A proline set within a helix is the most distinctive residue of the site examined here, which lies on preprotein translocase subunit TatC from Thiomicrospira. The target sequence may represent just one domain of that protein.

Target sequence: MHKVNLIGLKCPMPLIKFKKFLAENPDLLDLEVHVDDPGAIKDFPVFCKRLGFSFEVAAIEPHIIIKINK

Starting nanobody (VHH): QVQLVESGGGLAQAGGSLRLSCAASGRTSSIDVMAWFRQPPGKEREFVAAGFLDNGATYYADSVKGRFTISRDNAKNTVYLQMNSLKPEDTAVYYCAAMRTFRSVRASAFDYWGQGTQVTVSS

The two are predicted to dock like this:
């Protein structure tokens, strides 16, 4: 499980940075996104569904953690 | 405004099941999150489960994960809480709550509240 730290970023930056990370690391299949922008709870599931990734919201407090499997 | 009405509470035996319903009416199109909270006797209200209406994501308190399932029926503007493997510790007044723009799962972040439905689990 590779951690992707997006804490401190606000919409739209968390998803922009995550997309860039995926492009730079195509072989990483199991990811743990850490983010504190509440908008991520809407944006990341939609993104995952569009690309066929599975996801789980693993935490909301103290910040959002979303586990993603490609 | 948004009105929330809970139903489905009652008495259950330990190991049993109950299904709670929360019917939403009014200006429901602006609601991002519907959630369940509970208040056990003599304790503060605590988070149980949340459903994110736009994308179907769910989130559960650790104490209920694997036993409770939140779901919804968009045609009826209704959110459900399926409560399986009930324990006496699940005894509480259960509240439906709704939030326009998601901020947190803290009770203070929720804009609308139902009146609550009593769930009592006997040993």
């Amino acid at each position: 499980m590779h951690k992707v730290n997006l804490i401190g970023l606000k919409c739209p930056m968390p998803l922009i940075k995550f997309k860039k990370f995926l492009a730079e690391n195509p072989d990483l299949l199991d990811l743990e996104v850490h983010v504190d922008d509440p908008g991520a709870i809407k944006d990341f599931p939609v993104f995952c569904k569009r690309l066929g990734f599975s996801f789980e919201v693993a935490a909301i407090e103290p910040h959002i953690i979303i586990k993603i499997n490609k | 405004q948004v009105q929330l009405v809970e139903s489905g509470g009652g008495l259950a035996q330990a190991g049993g099941s109950l299904r709670l319903s929360c019917a939403a009416s009014g200006r429901t199109s602006s609601i991002d999150v519907m959630a369940w909270f509970r208040q056990p006797p003599g304790k503060e209200r605590e988070f149980v489960a949340a459903g994110f209406l736009d994308n179907g994501a769910t989130y559960y308190a650790d104490s209920v994960k694997g036993r409770f399932t939140i779901s919804r029926d968009n045609a009826k503007n209704t959110v459900y809480l399926q409560m399986n493997s009930l324990k006496p510790e699940d005894t509480a007044v259960y509240y439906c709550a709704a939030m326009r723009t998601f901020r947190s799962v803290r009770a203070s972040a929720f804009d609308y509240w139902g009146q609550g439905t009593q769930v009592t689990v006997s040993s």

All structures and binding outcomes are computed predictions, with no experimental measurements behind them. Residues are numbered sequentially along each chain, not by an antibody scheme. Each mutant is made from the baseline, the best design so far, and is compared with it. Its replacements, always in the binder, are carried forward only if it becomes the new baseline.

## Mutant 1: Y59F

Y59F removes the hydroxyl from Tyr59 in CDR2. The starting design has no reliable docked arrangement, so this tyrosine has no assignable partners. Where Y59F is made, predicted affinity slips. The mutant's placement is equally uncertain, and contacts cannot explain the decline.

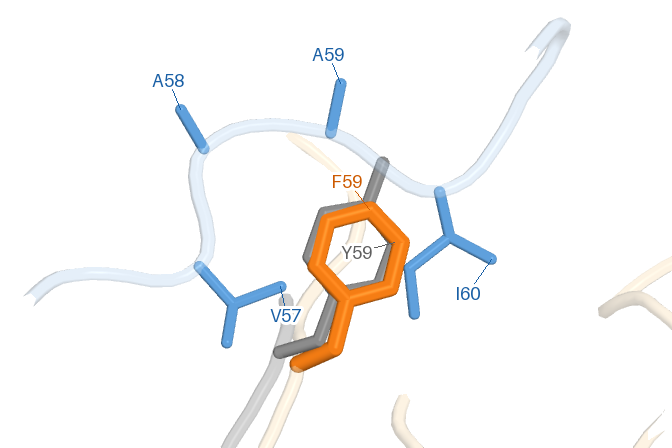
Y59F near target Val57, Ala58, Ala59 and Ile60, with the old side chain in gray, the new one in orange and target residues in blue. In every panel, a dashed line is a polar contact in that particular model; the text goes by what most predictions agree on, which may be fewer bonds.

## Mutant 2: F52L

F52L exchanges the ring of CDR2 Phe52, whose partners are also unknown, for a smaller branched side chain. This replacement is expected to lower affinity for the target. No dependable pose emerges to show why.

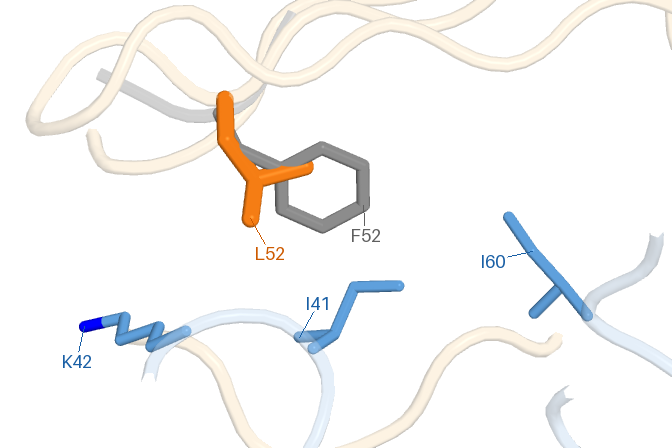
F52L with target Ile41, Lys42 and Ile60.

## Mutant 3: F52Y

F52Y keeps the ring at the same unplaced position and adds a hydroxyl. The mutant is modelled to bind more weakly than the baseline, and its docking remains unresolved. Neither conservative replacement matches phenylalanine, which tentatively suggests a preference for a nonpolar ring.

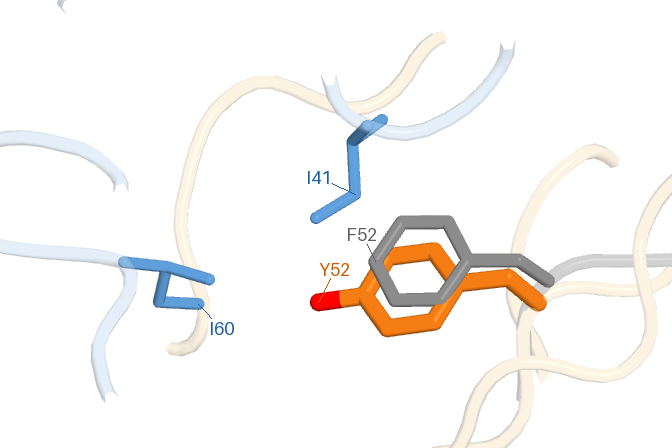
F52Y with target Ile41 and Ile60.

## Mutant 4: F102V

F102V shrinks Phe102 in CDR3, which has no established contacts at this stage. With F102V installed, the nanobody is predicted to be an inferior binder. Valine offers less hydrophobic surface, but without a trustworthy pose that explanation is conjecture.

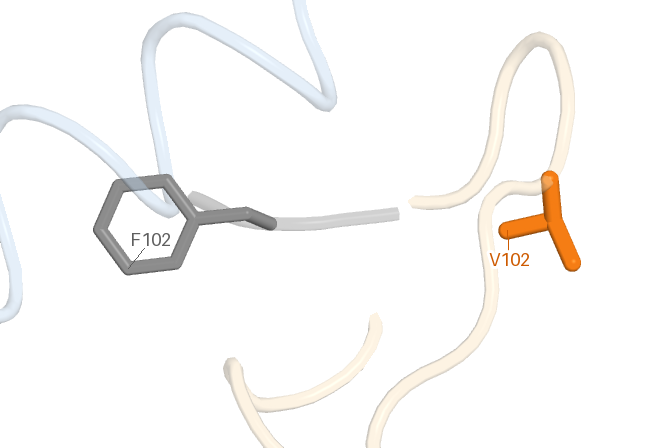
F102V, with the old binder laid onto the new pose and no target residue close enough to draw.

## Mutant 5: S104R and V105N

S104R adds a positive charge to CDR3, and V105N makes the adjacent position polar. Neither original residue has a known partner. Predicted binding goes down. The complex is still poorly defined, and the two effects cannot be separated.

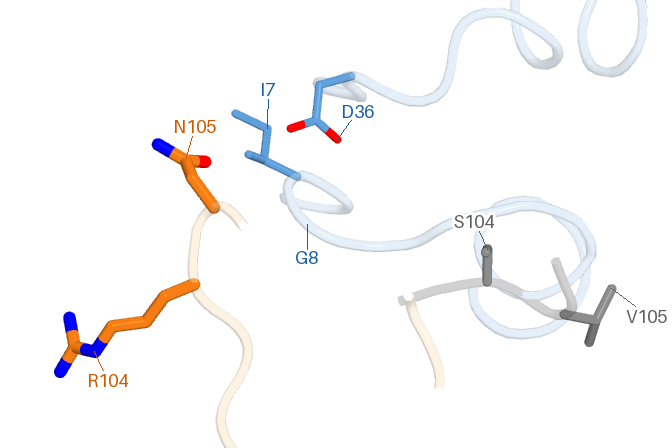
S104R and V105N with target Ile7, Gly8 and Asp36, the old binder laid onto the new pose.

## Mutant 6: N55S

N55S shortens Asn55 in CDR2, another residue without assignable contacts, while keeping it polar. The prediction is likely better binding, and this mutant becomes the baseline.

A credible pose now appears. Binder Ser55 rests against target Pro45, and its backbone forms a hydrogen bond with target Lys49. The smaller side chain may let CDR2 settle closer to this helix.

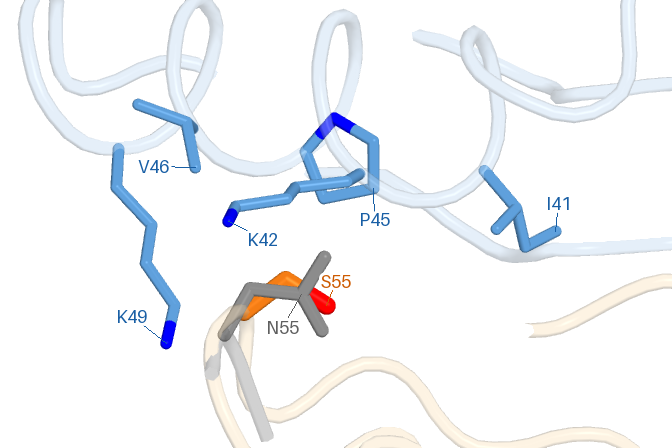
N55S with target Ile41, Lys42, Pro45, Val46 and Lys49.

## Mutant 7: G56Y

G56Y puts a large ring on CDR2 Gly56, which only grazes target Lys49. With this replacement, computed affinity is essentially preserved, and the baseline stands.

Tyr56 lies against Lys49. Binder Ser55 gives up its hydrogen bond to that lysine, gaining one to the backbone of target Ile41 and a contact with Lys42. These gains and losses may roughly cancel.

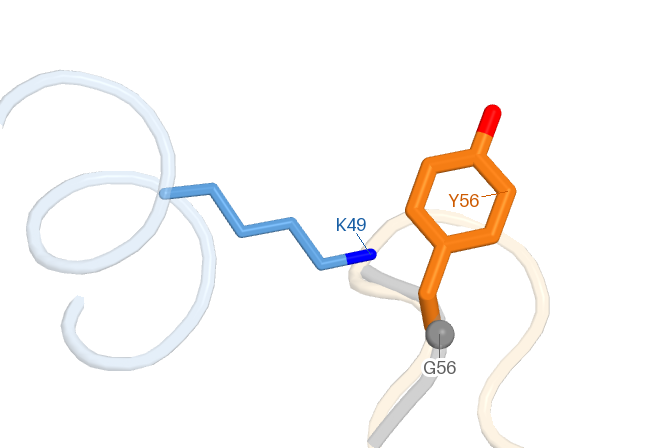
G56Y with target Lys49.

## Mutant 8: D32E

D32E lengthens an acidic side chain in CDR1, where Asp32 has no persistent contact with the target. The replacement is expected to raise affinity, and it joins N55S in the baseline. Glu32 has no persistent partner either, so direct contacts do not account for the gain.

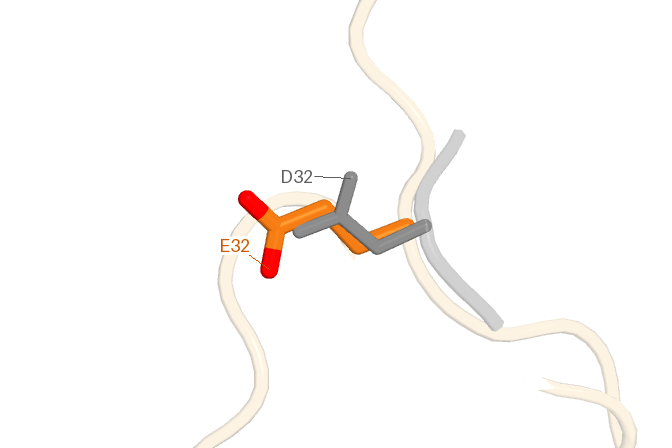
D32E, with no target residue close enough to draw.

## Mutant 9: G56P

G56P replaces the flexible Gly56, still just brushing target Lys49, with a rigid proline. The mutant is predicted to bind far more strongly than the baseline and takes its place.

Pro56 nestles against target Pro45, Val46 and Lys49 on the helix and Phe55 on a strand. Binder Ser55 moves off Pro45 to contact Lys42 and hydrogen-bond to the Ile41 backbone, while binder Ala57 also meets Ile41. Binder Phe52 loses its contact with Ile60, and binder Asp54 its salt bridge to Lys42.

Tyrosine produces a similar Ser55 hydrogen bond without a predicted benefit. The advantage therefore probably lies in proline itself, whose compact ring fits a largely nonpolar patch and may stiffen the loop.

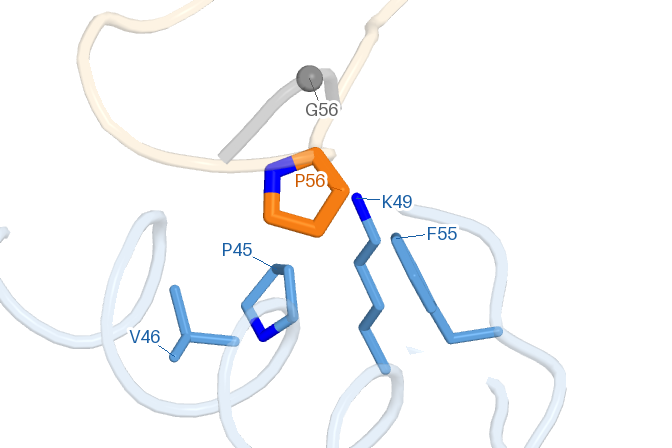
G56P with target Pro45, Val46, Lys49 and Phe55.

## Mutant 10: P56F and V105E

P56F enlarges the residue in that patch, and V105E puts a charge on CDR3 Val105, which contacts target Ile60. With both installed, the nanobody is predicted to be a far poorer binder.

The pose is no longer reliable. Losing the fitted proline or placing a carboxylate beside isoleucine could each be responsible.

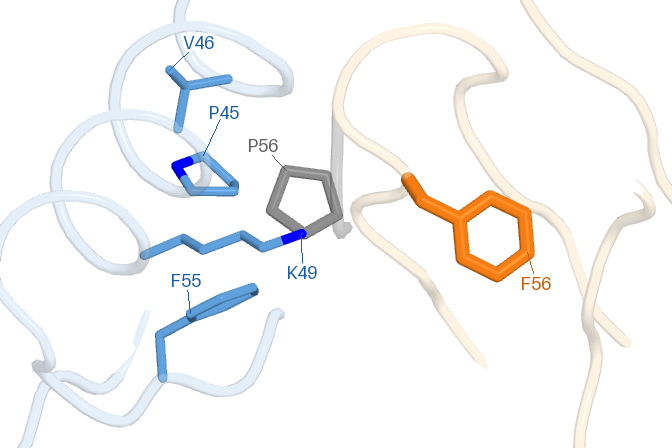
P56F with target Pro45, Val46, Lys49 and Phe55, the mutant laid onto the earlier design's pose.

## Mutant 11: F52W and Y59N

F52W enlarges Phe52, which leans on target Ile41. Y59N removes the ring of Tyr59, which covers target Val57, Ala59 and Ile60. Modelled binding drops sharply.

No convincing complex remains. Tryptophan may crowd Ile41, and asparagine is a poor match for a hydrophobic surface, but neither replacement is isolated here.

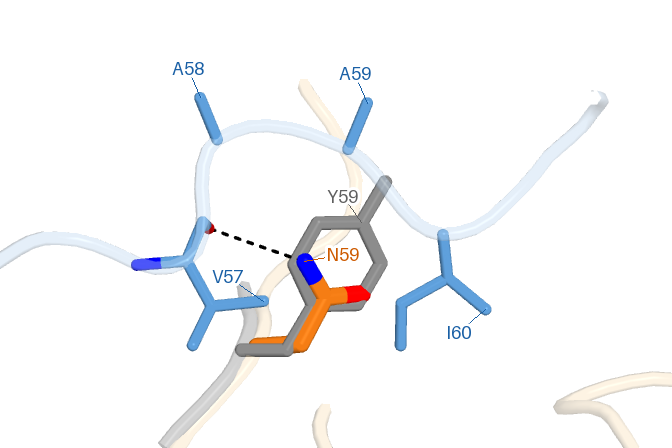
Y59N with target Val57, Ala58, Ala59 and Ile60.

## Mutant 12: Y59D and F102W

Y59D places an acid over the same three target residues. F102W enlarges Phe102, which sits against target Pro38, Ile41 and Ile60. The prediction is likely much worse binding.

Docking again becomes uncertain. Burying aspartate against nonpolar residues is generally costly, and tryptophan may be too bulky, so either could contribute.

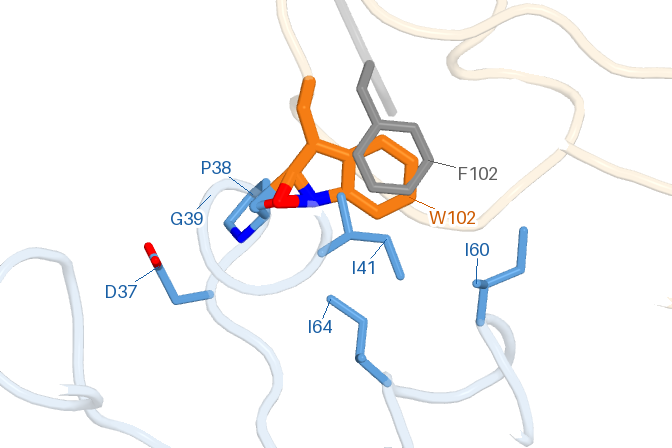
F102W with target residues including Pro38, Ile41, Ile60 and Ile64.

## Mutant 13: F102K

F102K, on its own, replaces the ring contacting target Pro38, Ile41 and Ile60 with a flexible, charged chain. Where F102K is made, predicted affinity falls steeply.

The mutant has no well-defined pose. Together with the earlier valine result, this suggests that the hydrophobic cluster favors a broad, uncharged side chain.

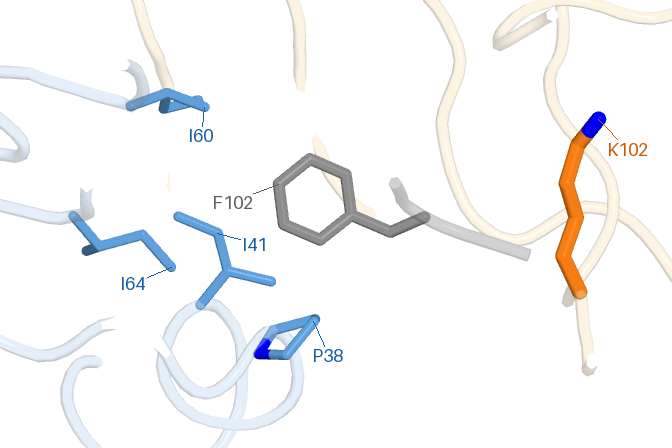
F102K with target Pro38, Ile41, Ile60 and Ile64, the mutant laid onto the earlier design's pose.

## Mutant 14: F52M

F52M swaps the ring beside target Ile41 for a flexible hydrophobic chain. The replacement is expected to lower affinity greatly.

Met52 still touches Ile41, and binder Asp54 regains its salt bridge to target Lys42. However, Ile41 loses both the hydrogen bond from binder Ser55 and the contact with binder Ala57. Phenylalanine's particular shape probably supports the rest of CDR2, consistent with leucine and tyrosine also falling short.

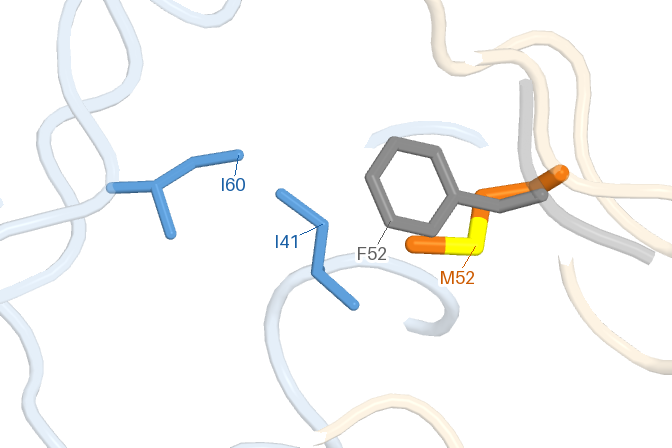
F52M with target Ile41 and Ile60.

## Mutant 15: D54G and A109Y

D54G removes the side chain of CDR2 Asp54, which rests on target Lys42 without a salt bridge. A109Y enlarges CDR3 Ala109, which has no lasting target contact. The mutant is computed to bind more strongly than the baseline, and both replacements are carried forward.

Gly54 only skims target Lys42 and Val46, and Tyr109 forms no lasting contact. Elsewhere, binder Ser104 gains a hydrogen bond to target Glu61. An indirect adjustment of the loops is plausible, although neither replacement can be credited individually.

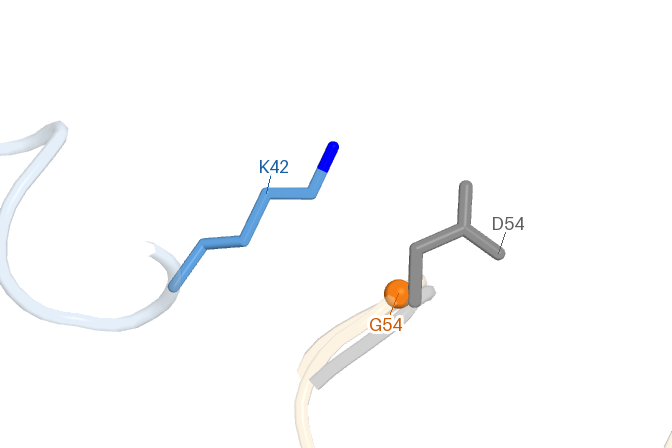
D54G with target Lys42.

## Mutant 16: S55F

S55F introduces a bulky ring at Ser55, which hydrogen-bonds to the backbone of target Ile41 and contacts Lys42. With S55F installed, the nanobody is predicted to be a markedly inferior binder.

Phe55 touches both residues, but the hydrogen bond is gone, and binder Pro56 loses target Pro45 and Val46. The ring probably props the loop away from the helix.

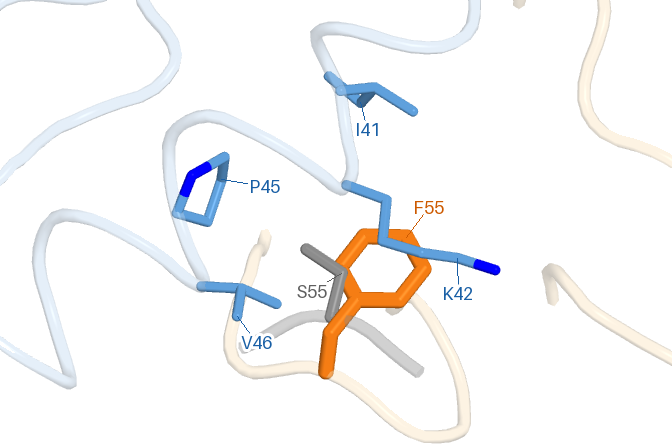
S55F with target Ile41, Lys42, Pro45 and Val46.

## Mutant 17: S55Y and P56Y

S55Y replaces the serine engaging target Ile41 and Lys42, while P56Y replaces the proline against target Pro45, Val46, Lys49 and Phe55. Predicted binding goes down substantially.

Tyr55 retains only Lys42, and Tyr56 only Lys49. A new salt bridge from binder Glu32 to target Lys42 does not compensate. Both replacements may contribute, since a ring at 55 fares badly alone and tyrosine at 56 merely matches glycine.

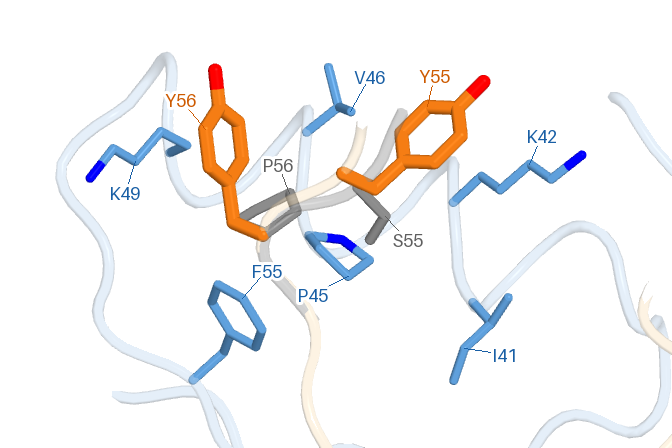
S55Y and P56Y with target Ile41, Lys42, Pro45, Val46, Lys49 and Phe55.

## Mutant 18: Y59F

Y59F is now made in a baseline with a defined pose, where Tyr59 covers target Val57, Ala59 and Ile60. The prediction is likely no change, and tyrosine stays.

Phe59 keeps the same partners, suggesting that the ring supplies the useful contact in this pose. The same replacement is unfavorable in the starting design, so the hydroxyl's value appears to depend on the background.

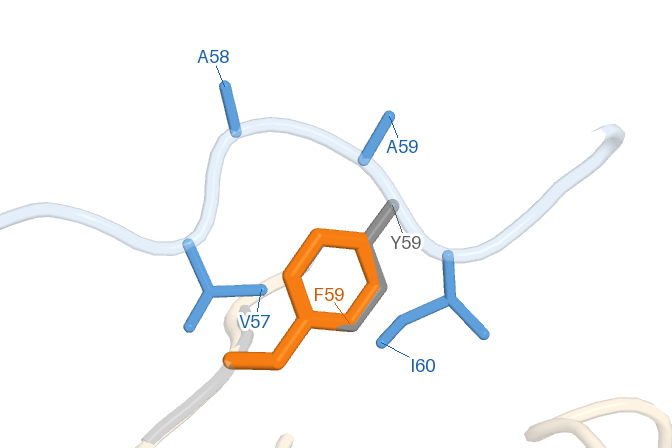
Y59F with target Val57, Ala58, Ala59 and Ile60.

## Mutant 19: R106I

R106I removes the charge of CDR3 Arg106, which lies against target Glu61 and forms a salt bridge with it. Where R106I is made, modelled affinity is about the same, and arginine is retained.

Ile106 keeps the contact without the salt bridge. The ion pair may add little because pairing charges also costs them some of their hydration.

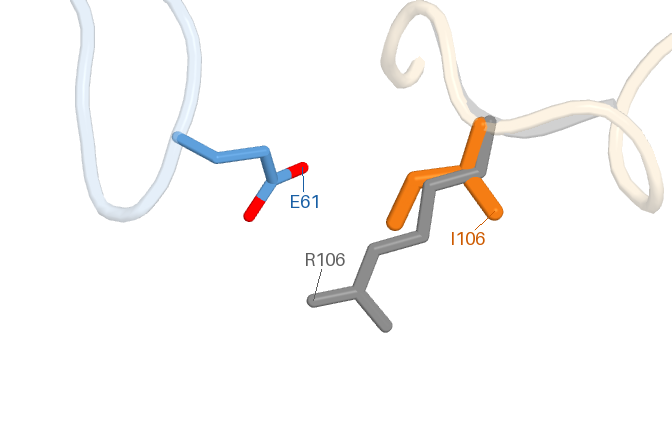
R106I with target Glu61.

## What the predictions favor

The best design is mutant 15, carrying D32E, D54G, N55S, G56P and A109Y. It has a confidently modelled interface and is predicted to bind far better than the starting nanobody.

Final sequence: QVQLVESGGGLAQAGGSLRLSCAASGRTSSIEVMAWFRQPPGKEREFVAAGFLGSPATYYADSVKGRFTISRDNAKNTVYLQMNSLKPEDTAVYYCAAMRTFRSVRASYFDYWGQGTQVTVSS

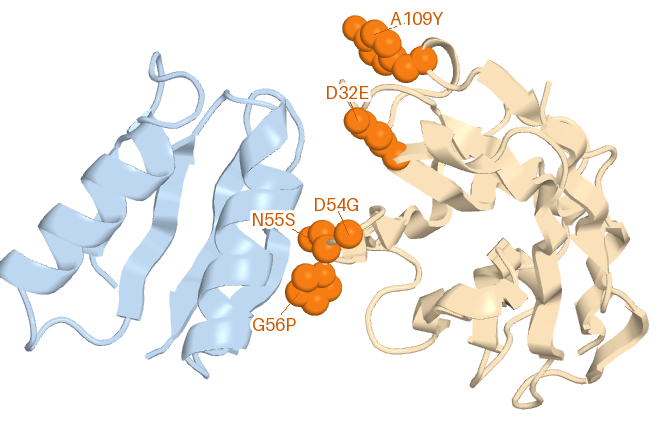
The final complex, with the target in pale blue, the binder in pale orange and side chains that differ from the start as orange spheres.

Against the target's helix, the predictions favor a compact CDR2. Binder position 55 suits a small polar serine that can hydrogen-bond to the Ile41 backbone. Position 56 suits proline, fitted against target Pro45, Val46, Lys49 and Phe55, with binder Ala57 alongside on Ile41 and Pro45.

The hydrophobic surface around target Ile41 and Ile60 favors aromatic rings: phenylalanine at binder positions 52 and 102, and tyrosine or, in the final background, phenylalanine at 59. Binder Val105 adds a nonpolar contact with Ile60.

Polar contacts complete the interface. Binder Ser104 and Arg106 engage target Glu61, although the arginine's charge appears dispensable, and framework Lys65 forms an untested salt bridge with target Glu56. Binder Glu32 and the Gly54 and Tyr109 pair improve predicted binding without substantial contacts of their own.

The predictions argue against bulky rings at 55, giving up proline at 56, any of the tested alternatives at 52, and a small or charged residue at 102. Polar residues at 59 or 105 and tryptophan at 52 or 102 are suspect, but appear only in double mutants. Close-fitting nonpolar side chains are favored over salt bridges gained at their expense.